A computed binder for a Microvirgula antitoxin, one trial at a time

The target is a toxin-antitoxin antitoxin component from Microvirgula, and the binder is a minibinder of 71 residues.

Target sequence: MVDDVLLNKVATIERCVGRAREEYAAAGAGFDTDYTRQDAAVLNIQRACEAALDAGHHLIRRERLGIPQSARDVFTLLAQAEWLETGLAGKLKRMVGFRNLAAHDYQSLLVPITINIITLHLDDFLQFTAALLAHATDNEKQKGPVTKTRPDA
Starting binder sequence: SAEEEEENAKALAEVEELVEKLELDDDLQFIYEFIIDMASRENLTEEQKDTYRAILHKFLELLQRKYAASQ

Here is the predicted structure of the unmutated complex.
Amino acid sequence: MVDDVLLNKVATIERCVGRAREEYAAAGAGFDTDYTRQDAAVLNIQRACEAALDAGHHLIRRERLGIPQSARDVFTLLAQAEWLETGLAGKLKRMVGFRNLAAHDYQSLLVPITINIITLHLDDFLQFTAALLAHATDNEKQKGPVTKTRPDA
Amino acid sequence: SAEEEEENAKALAEVEELVEKLELDDDLQFIYEFIIDMASRENLTEEQKDTYRAILHKFLELLQRKYAASQ
């Protein structure tokens, strides 16, 4: 059976990564002063983080990998189950911290960190979606095309 | 420049010292780990180096204010 929840989260992550790249590229050298494109890039990185966490929680429940104690623990559990390499899990654990960065106390850091994520770390999300897809199709392969009602004799 | 790299190294050392003195919440821990990741990288472009410098020095200022407030 195909895991439509997982596939939907993968699609969301990949779309958000693409949108963040588009906004940065379109602003070019003016990104530091293009507040509308900054907001769009930030929003899409935040959405990618949330979708990655949602996908991770979904997999943890589906595969009974334990009970995460925090958002960062989601990626630790996936690495312990060998769904992710530990290096990638560490990168994703750091990345989910971005969700709160727009909080008022850290506003002066938001733009430079956003630039750094776009230029250095968006591929981490795509490595994550590749890992998810490898497990979604393989784990569901045995009964993937079968619906709840079997039409055959 | 070499002068900028020396200033960054001094700032990083001061950040590391303050991190040991403070209890970082999750947001501060994220920024610190992000800085350490950038500091460990070789072959950053000039734009990426400028971004690293901006993040590092703004974070140092933030930690200095938090430490002063905690005294």

Every structure and every effect described here comes from a structure prediction model's view of the interface, and nothing has been measured.

Trial 1. The template, meaning the best design so far, is for now the starting design. Lys58 sits in helix 3 of the binder. What does K58Y do, trading a long charged chain for an aromatic ring with a hydroxyl?

Prediction: K58Y is disfavored by the calculation, and the template stays as it is. Lys58 lies against the target's Ser108, Leu109 and Pro112, and Tyr58 touches the same three. Elsewhere, the binder's Phe30 loses the target's Ile113, while Met38 gains Leu120 and Gln48 gains Thr119. The local contacts don't explain the drop; the lost Phe30 contact may be part of it.

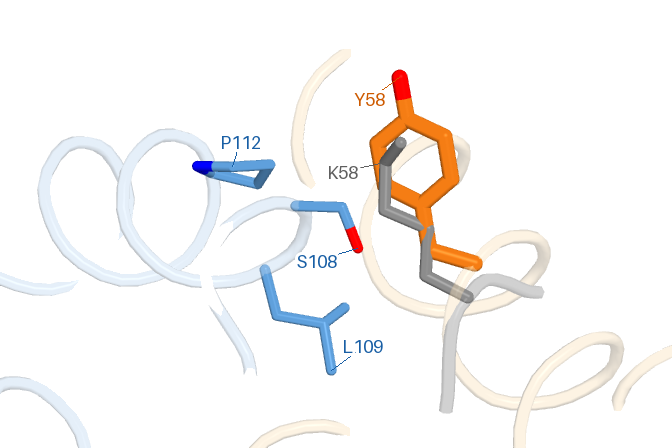
Binder substitution K58Y near target residues Ser108, Leu109 and Pro112, with the old side chain in gray, the new one in orange and the target in blue. In every panel, a dashed line is a polar contact in that particular model; a bond that most other predictions lack is treated as absent in the text.

Trial 2. Ala54 and Ile55 are neighbors in helix 3. What follows from A54G/I55K, which removes a methyl group at one position and puts a charge at the next?

Prediction: A54G/I55K is strongly disfavored, so the same template carries on. In it, Ile55 rests on the target's Pro112, Ile113 and Asn116, while Ala54 only grazes Pro112. The model doesn't settle on a placement for the variant, so no new contacts can be read. A likely reason is that a charged lysine suits the largely nonpolar surroundings of position 55 poorly, though glycine's part can't be separated out.

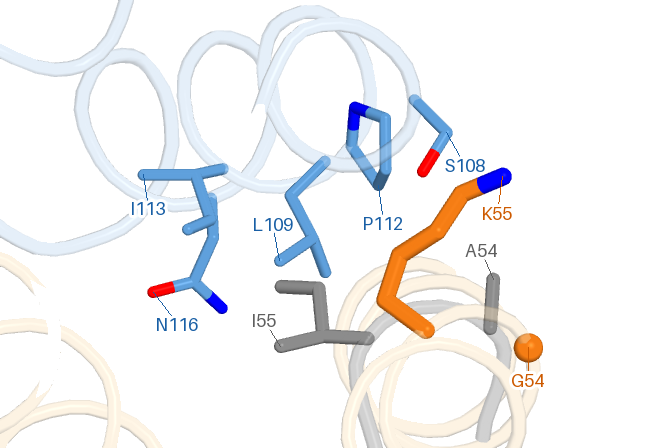
Binder substitutions A54G/I55K, laid onto the earlier design's pose, near target residues Ser108, Leu109, Pro112, Ile113 and Asn116.

Trial 3. Leu28 and Phe34 both belong to helix 2. How does the template respond to L28F/F34Y, which makes one side chain aromatic and adds a hydroxyl to the other?

Prediction: the calculation strongly disfavors L28F/F34Y, and the template is kept. Phe28 still meets the target's Tyr106, as Leu28 does. Tyr34 keeps Asn116, Ile117 and His121 of the target but loses Ile113. Further off, the binder's Glu33 gives up its salt bridge with the target's Arg72, and Lys58 loses Pro112. The added hydroxyl may sit badly near nonpolar Ile113, but the pair can't be split.

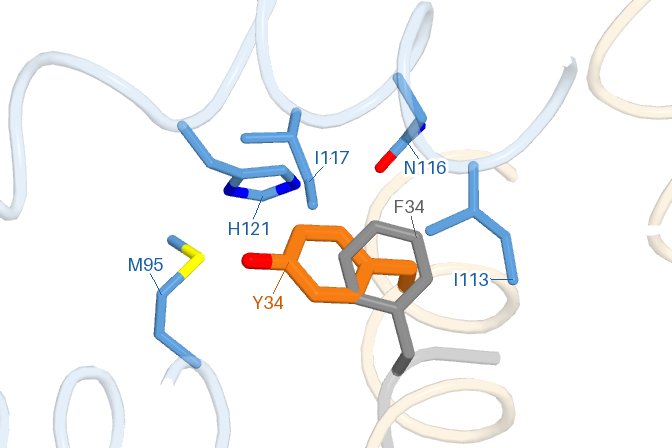
Binder substitution F34Y near target residues Met95, Ile113, Asn116, Ile117 and His121.

Trial 4. Met38 is at the far end of helix 2. Is its flexible chain better replaced by a flat ring, as in M38F?

Prediction: M38F is disfavored, and the template doesn't change. Met38 touches the target's Asn116; Phe38 touches Asn116 and also Leu120. The binder's Leu44, however, loses its own contact with Leu120. Perhaps the bulkier ring takes the space Leu44 was using, so that a contact gained at one position is paid for at another.

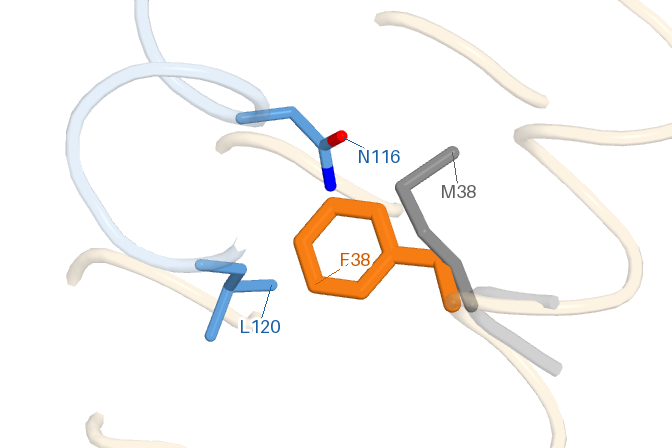
Binder substitution M38F near target residues Asn116 and Leu120.

Trial 5. What becomes of the interface with I31F/Q48A, where Ile31 in helix 2 grows into an aromatic ring and Gln48 in helix 3 shrinks to a methyl group?

Prediction: I31F/Q48A is strongly disfavored by the calculation; the template stands. There, Ile31 nestles among the target's Leu101, Tyr106, Leu109 and Ile113, and Gln48 lies on Leu120. The variant has no dependable modelled placement, so its contacts are unknown. Phenylalanine may be too large for a site that holds isoleucine on several sides, but the loss of Gln48 could matter as well.

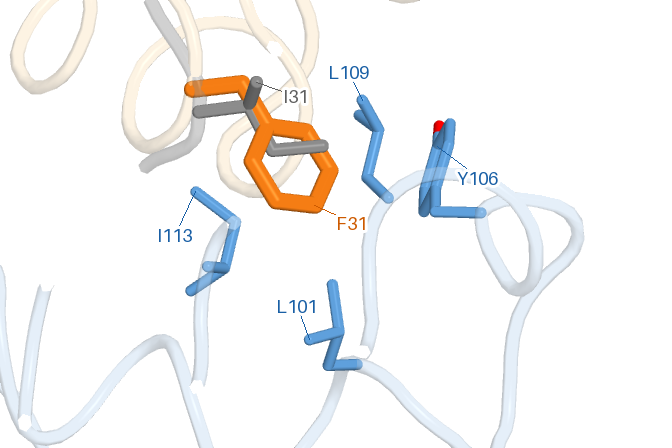
Binder substitution I31F near target residues Leu101, Tyr106, Leu109 and Ile113.

Trial 6. Lys58 and Phe59 are adjacent in helix 3. What does K58M/F59W bring, with an uncharged chain at 58 and a larger aromatic at 59?

Prediction: K58M/F59W is strongly disfavored, leaving the template in place. Lys58 contacts the target's Ser108, Leu109 and Pro112, and Phe59 contacts Leu109. With both replaced, the model can't place the binder with confidence. Nothing here shows which substitution does the harm, or whether both do.

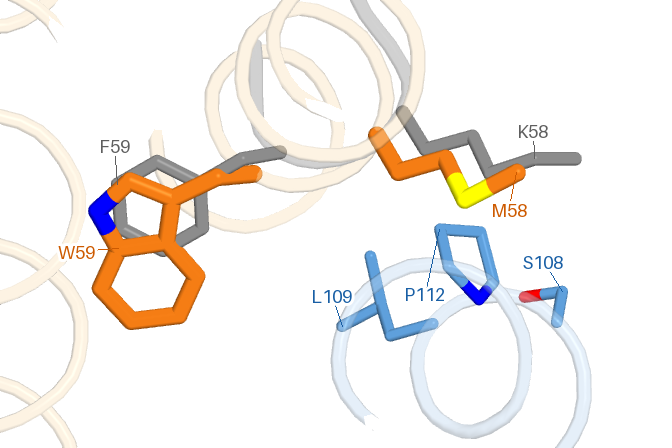
Binder substitutions K58M/F59W near target residues Ser108, Leu109 and Pro112.

Trial 7. Next come Met38, back in helix 2, and Thr51 in helix 3. What does M38L/T51V do, using a branched nonpolar chain at 38 and trading a hydroxyl for a methyl group at 51?

Prediction: M38L/T51V is favored by the calculation and becomes the new template. Leu38 keeps the target's Asn116, and Val51 keeps Pro112, Ile115 and Asn116. Several contacts vanish elsewhere: the binder's Asp25 loses a hydrogen bond to Tyr106, Asp37 a salt bridge with Arg94, and Lys58 its touch on Pro112. The gain is thus not visible in the contacts. Valine's nonpolar surface may suit Pro112 and Ile115 better than threonine's hydroxyl, but the two substitutions are not tested apart.

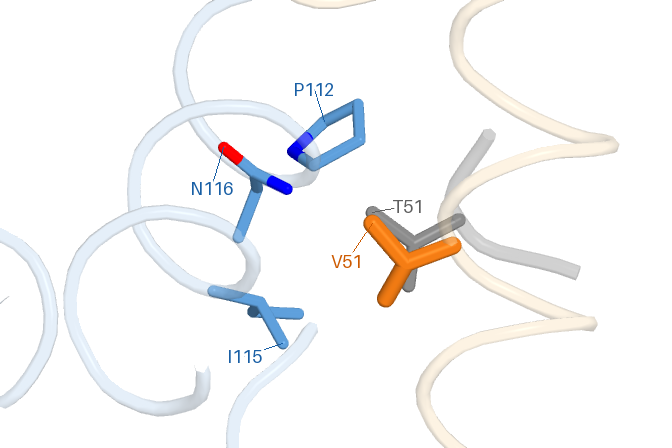
Binder substitution T51V near target residues Pro112, Ile115 and Asn116.

Trial 8. With Leu38 and Val51 now in the template, what about Q48Y/I55F, which places two aromatic rings along helix 3?

Prediction: Q48Y/I55F is strongly disfavored, and the template is unchanged. In it, Gln48 makes a hydrogen bond to the backbone of the target's Thr119 and lies on Leu120, while Ile55 meets Leu109, Pro112 and Ile113. The variant gets no reliable placement. Two larger side chains may be more than this closely contacted face can hold, though either one alone might be enough to upset it.

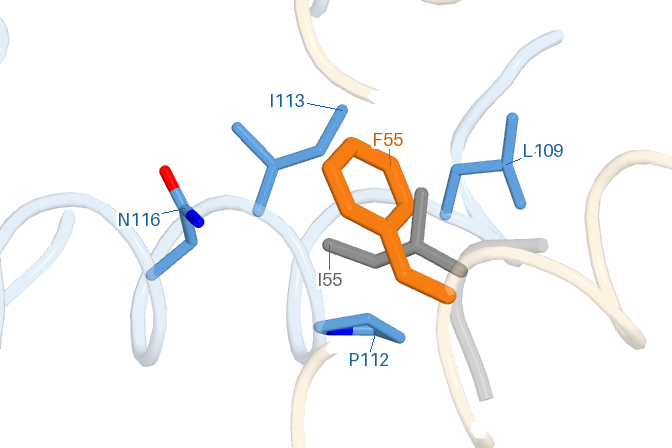
Binder substitution I55F near target residues Leu109, Pro112, Ile113 and Asn116.

Trial 9. Asp27 is near the start of helix 2. What does D27L do, putting a nonpolar chain of similar size where there is a negative charge?

Prediction: D27L is strongly disfavored by the calculation, so the template remains. Asp27 hydrogen-bonds to the target's His104 and also touches Tyr106. With leucine the modelled placement is no longer trustworthy. Since this substitution stands alone, the loss belongs to it, and a plausible reason is that leucine's side chain can't form hydrogen bonds.

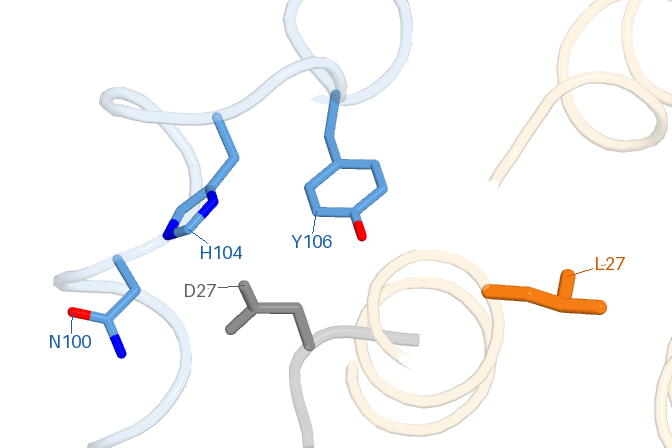
Binder substitution D27L, laid onto the earlier design's pose, near target residues Asn100, His104 and Tyr106.

Trial 10. Glu47 and Gln48 open the target-facing side of helix 3. How does E47N/Q48M fare, with a shorter neutral side chain at 47 and a flexible nonpolar one at 48?

Prediction: E47N/Q48M is favored, and it joins the template. Asn47 keeps the hydrogen bond to the target's Tyr24. Met48 gives up the one to the Thr119 backbone but now touches Asn116, Thr119 and Leu120. Other contacts shift: the binder's Asp27 hydrogen-bonds to Asn100 instead of His104, Ala54 gains Pro112, Phe30 loses Ile113 and Val51 loses Asn116. Met48's broader nonpolar contact may help, but the credit can't be divided.

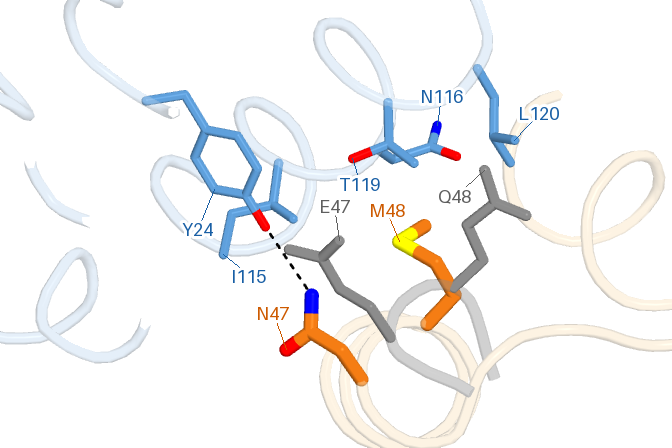
Binder substitutions E47N/Q48M near target residues Tyr24, Ile115, Asn116, Thr119 and Leu120.

Trial 11. Phe30 is in helix 2. What does F30M do, swapping a rigid ring for a flexible, still nonpolar chain?

Prediction: F30M is favored by the calculation and is carried forward. Met30 touches exactly the target residues that Phe30 does: Arg94, Gly97, Phe98 and Leu101. The one listed change is a loss, the salt bridge between the binder's Asp26 and the target's Arg72. The contacts therefore don't account for the improvement; methionine's flexibility may let it fit the same surface more easily.

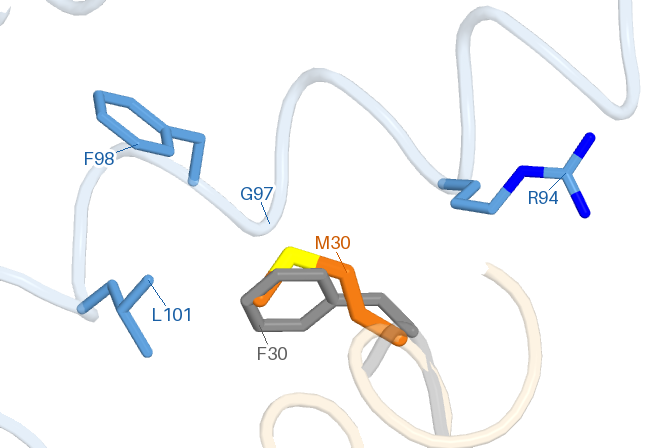
Binder substitution F30M near target residues Arg94, Gly97, Phe98 and Leu101.

Trial 12. Asp27 now hydrogen-bonds to a different target residue than it did in trial 9. Does D27L/I55M, with leucine again at 27 and a straighter nonpolar chain at 55, behave any differently?

Prediction: D27L/I55M is strongly disfavored, and the template holds. Asp27 hydrogen-bonds to the target's Asn100 and touches Tyr106; Ile55 lies on Leu109, Pro112 and Ile113. Once more the variant can't be placed with confidence. D27L alone has the same effect on an earlier template, so it may suffice here too, which leaves I55M unjudged.

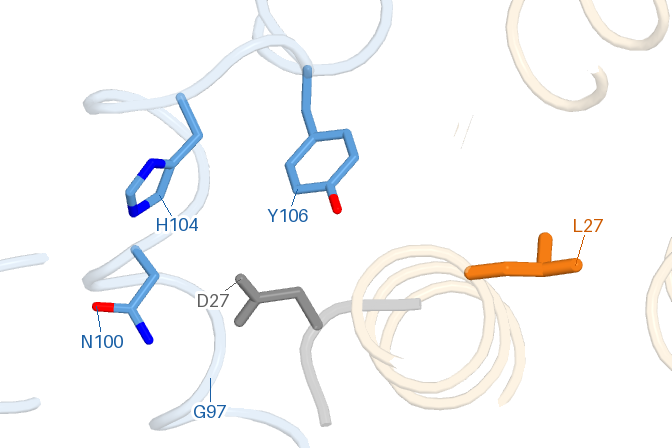
Binder substitution D27L, laid onto the earlier design's pose, near target residues Gly97, Asn100, His104 and Tyr106.

Trial 13. What if position 27 stays polar but loses its charge, while position 55 loses its side chain altogether, as in D27N/I55G?

Prediction: the calculation strongly disfavors D27N/I55G, and the template is retained. Asn27 loses both the hydrogen bond to the target's Asn100 and the contact with Tyr106, touching Leu101 instead. Gly55 keeps only a faint hold on Leu109 and Pro112, and the binder's Ala54 loses Pro112. Glycine has no side chain to cover a nonpolar surface, which probably costs something, but the change at 27 is mixed in.

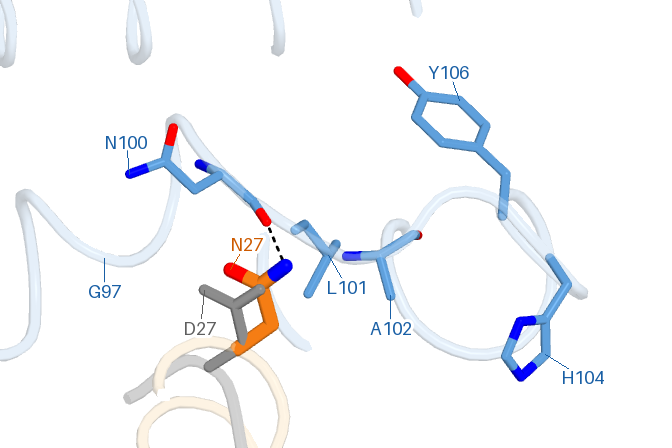
Binder substitution D27N near target residues Gly97, Asn100, Leu101, Ala102, His104 and Tyr106.

Trial 14. Asn47 and Lys58 lie at opposite ends of helix 3's contact face. What does N47D/K58Y do, adding a negative charge at one and an aromatic ring at the other?

Prediction: N47D/K58Y is strongly disfavored, so the template stays put. Asn47's hydrogen bond to the target's Tyr24 disappears, and Asp47 has no lasting target contact. Tyr58 keeps Ser108 and Leu109, as Lys58 does. The binder's Asp26 regains a salt bridge with Arg72, without rescuing the result. K58Y alone is disfavored on the starting design, so it may contribute here; the lost Tyr24 bond is another candidate.

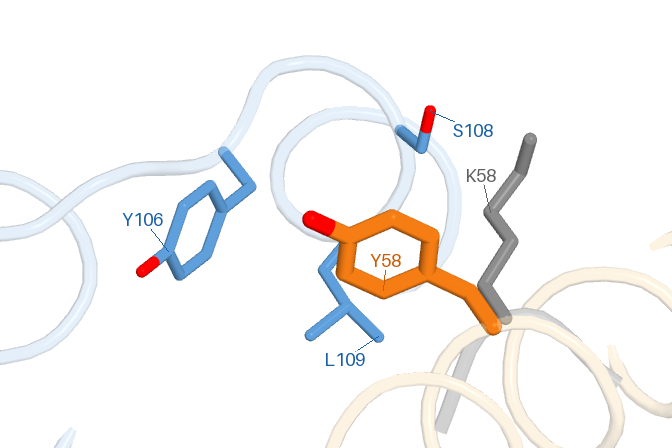
Binder substitution K58Y near target residues Tyr106, Ser108 and Leu109.

Trial 15. Asp26 lies close to the start of helix 2. What is the effect of D26P/K58N, which puts a rigid proline there and a short polar side chain at 58?

Prediction: D26P/K58N is neither favored nor disfavored, and the template is not replaced. Pro26 makes only a marginal contact with the target's Arg72, where Asp26 has a fuller one. Asn58 hydrogen-bonds to Ser108 and still touches Leu109. The pair comes out even, but small opposing effects could be hidden inside it.

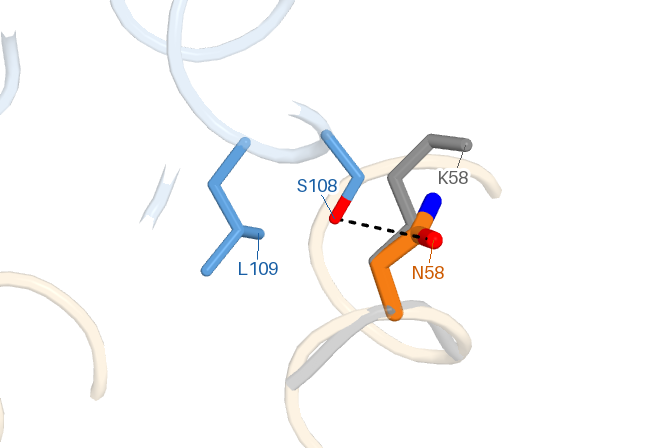
Binder substitution K58N near target residues Ser108 and Leu109.

Trial 16. What does position 26 do by itself, with D26V replacing the acid by a branched nonpolar chain?

Prediction: D26V makes practically no difference to the calculation, and the template goes on as before. Val26 touches the target's Arg72, just as Asp26 does. An acid beside an arginine looks like a natural charge pair, yet in this template Asp26 is modelled in contact with Arg72 without a salt bridge, which may be why losing the charge costs so little.

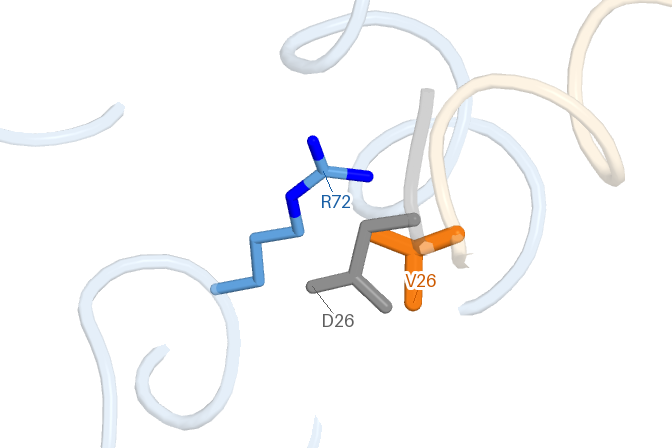
Binder substitution D26V near target residue Arg72.

Trial 17. Phe34 and Asp37 sit one turn apart in helix 2. What does F34A/D37Q do, cutting a ring back to a methyl group and exchanging an acid for a neutral amide?

Prediction: F34A/D37Q is disfavored, and the template stays. Phe34 covers the target's Arg94, Ile113, Ile117 and His121, whereas Ala34 just brushes Ile113 and Asn116. Asp37's hydrogen bond to His121 gives way to a slight touch from Gln37. The binder's Leu38 also loses Asn116, while Asp26 gains a salt bridge with Arg72. Lost nonpolar surface at 34 is a likely cause, with the change at 37 possibly adding to it.

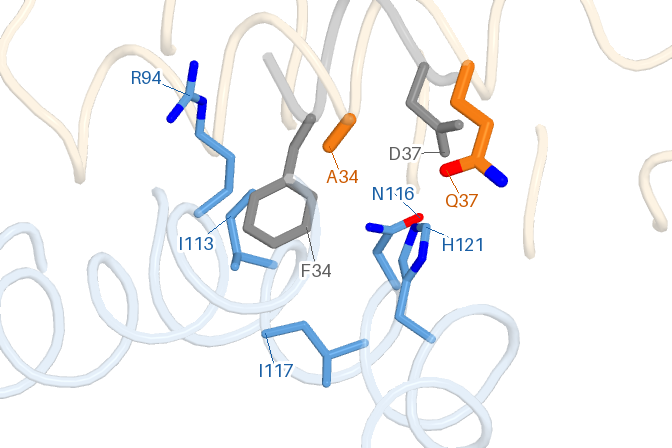
Binder substitutions F34A/D37Q near target residues Arg94, Ile113, Asn116, Ile117 and His121.

Trial 18. Arg41 is in the loop after helix 2, and Lys66 is toward the end of helix 3. What comes of R41F/K66R, an aromatic ring for a charged chain at 41 and one positive charge for another at 66?

Prediction: R41F/K66R leaves the calculation about where it was, and the template is not updated. Phe41 touches the target's Leu120, as Arg41 does. Lys66 has no steady contact with the target, and Arg66 manages only a slight one with Tyr106. With so little changed at the interface, an even result is unsurprising.

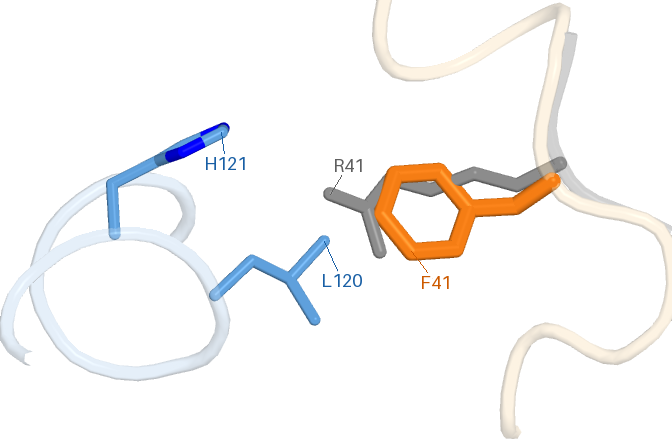
Binder substitution R41F near target residues Leu120 and His121.

The best design overall is therefore the template set in trial 11, which carries F30M/M38L/E47N/Q48M/T51V. The calculation strongly favors it over the starting design, and its modelled interface is a confident one.

Final binder sequence: SAEEEEENAKALAEVEELVEKLELDDDLQMIYEFIIDLASRENLTENMKDVYRAILHKFLELLQRKYAASQ

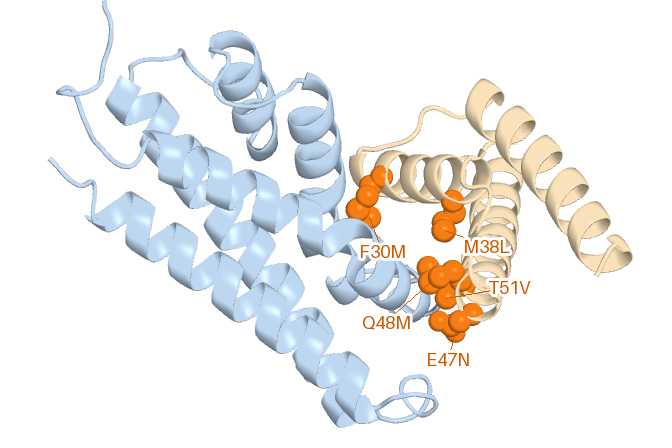
The whole final complex, with the target in pale blue, the binder in pale orange and the side chains that differ from the start as orange spheres.

What does this target want from a binder? The predictions favor two helices that lay nonpolar side chains along the target's Leu101, Leu109, Pro112, Ile113 and Ile115, with a few polar contacts around them. In helix 2, positions 30, 31, 34 and 38 carry much of the contact. Methionine is favored over phenylalanine at 30. Isoleucine at 31 and phenylalanine at 34 are best kept, although their replacements are tested only in pairs. At 38, phenylalanine is disfavored, and leucine is favored when it arrives with valine at 51.

In helix 3, the predictions support methionine at 48, valine at 51 and isoleucine at 55. The first two come with partners, so their separate worth is open. Lysine, phenylalanine, methionine and glycine at 55 all appear in strongly disfavored pairs, which argues for leaving isoleucine there without proving it.

Among the polar positions, Asp27 has the clearest case: leucine alone is strongly disfavored, and asparagine does no better in a pair. Asn47, with its hydrogen bond to the target's Tyr24, and Asp37, with its own to His121, are sensible to keep. Tyrosine at 58 is disfavored by itself, while asparagine there appears tolerable. Position 26 is permissive, and 41 seems to be as well.

The things to avoid are a charge at 55, a nonpolar side chain at 27 and larger rings pushed into sites that are already well filled. A count of contacts is also a poor guide: M38F gains one and is disfavored, while F30M gains none and is favored.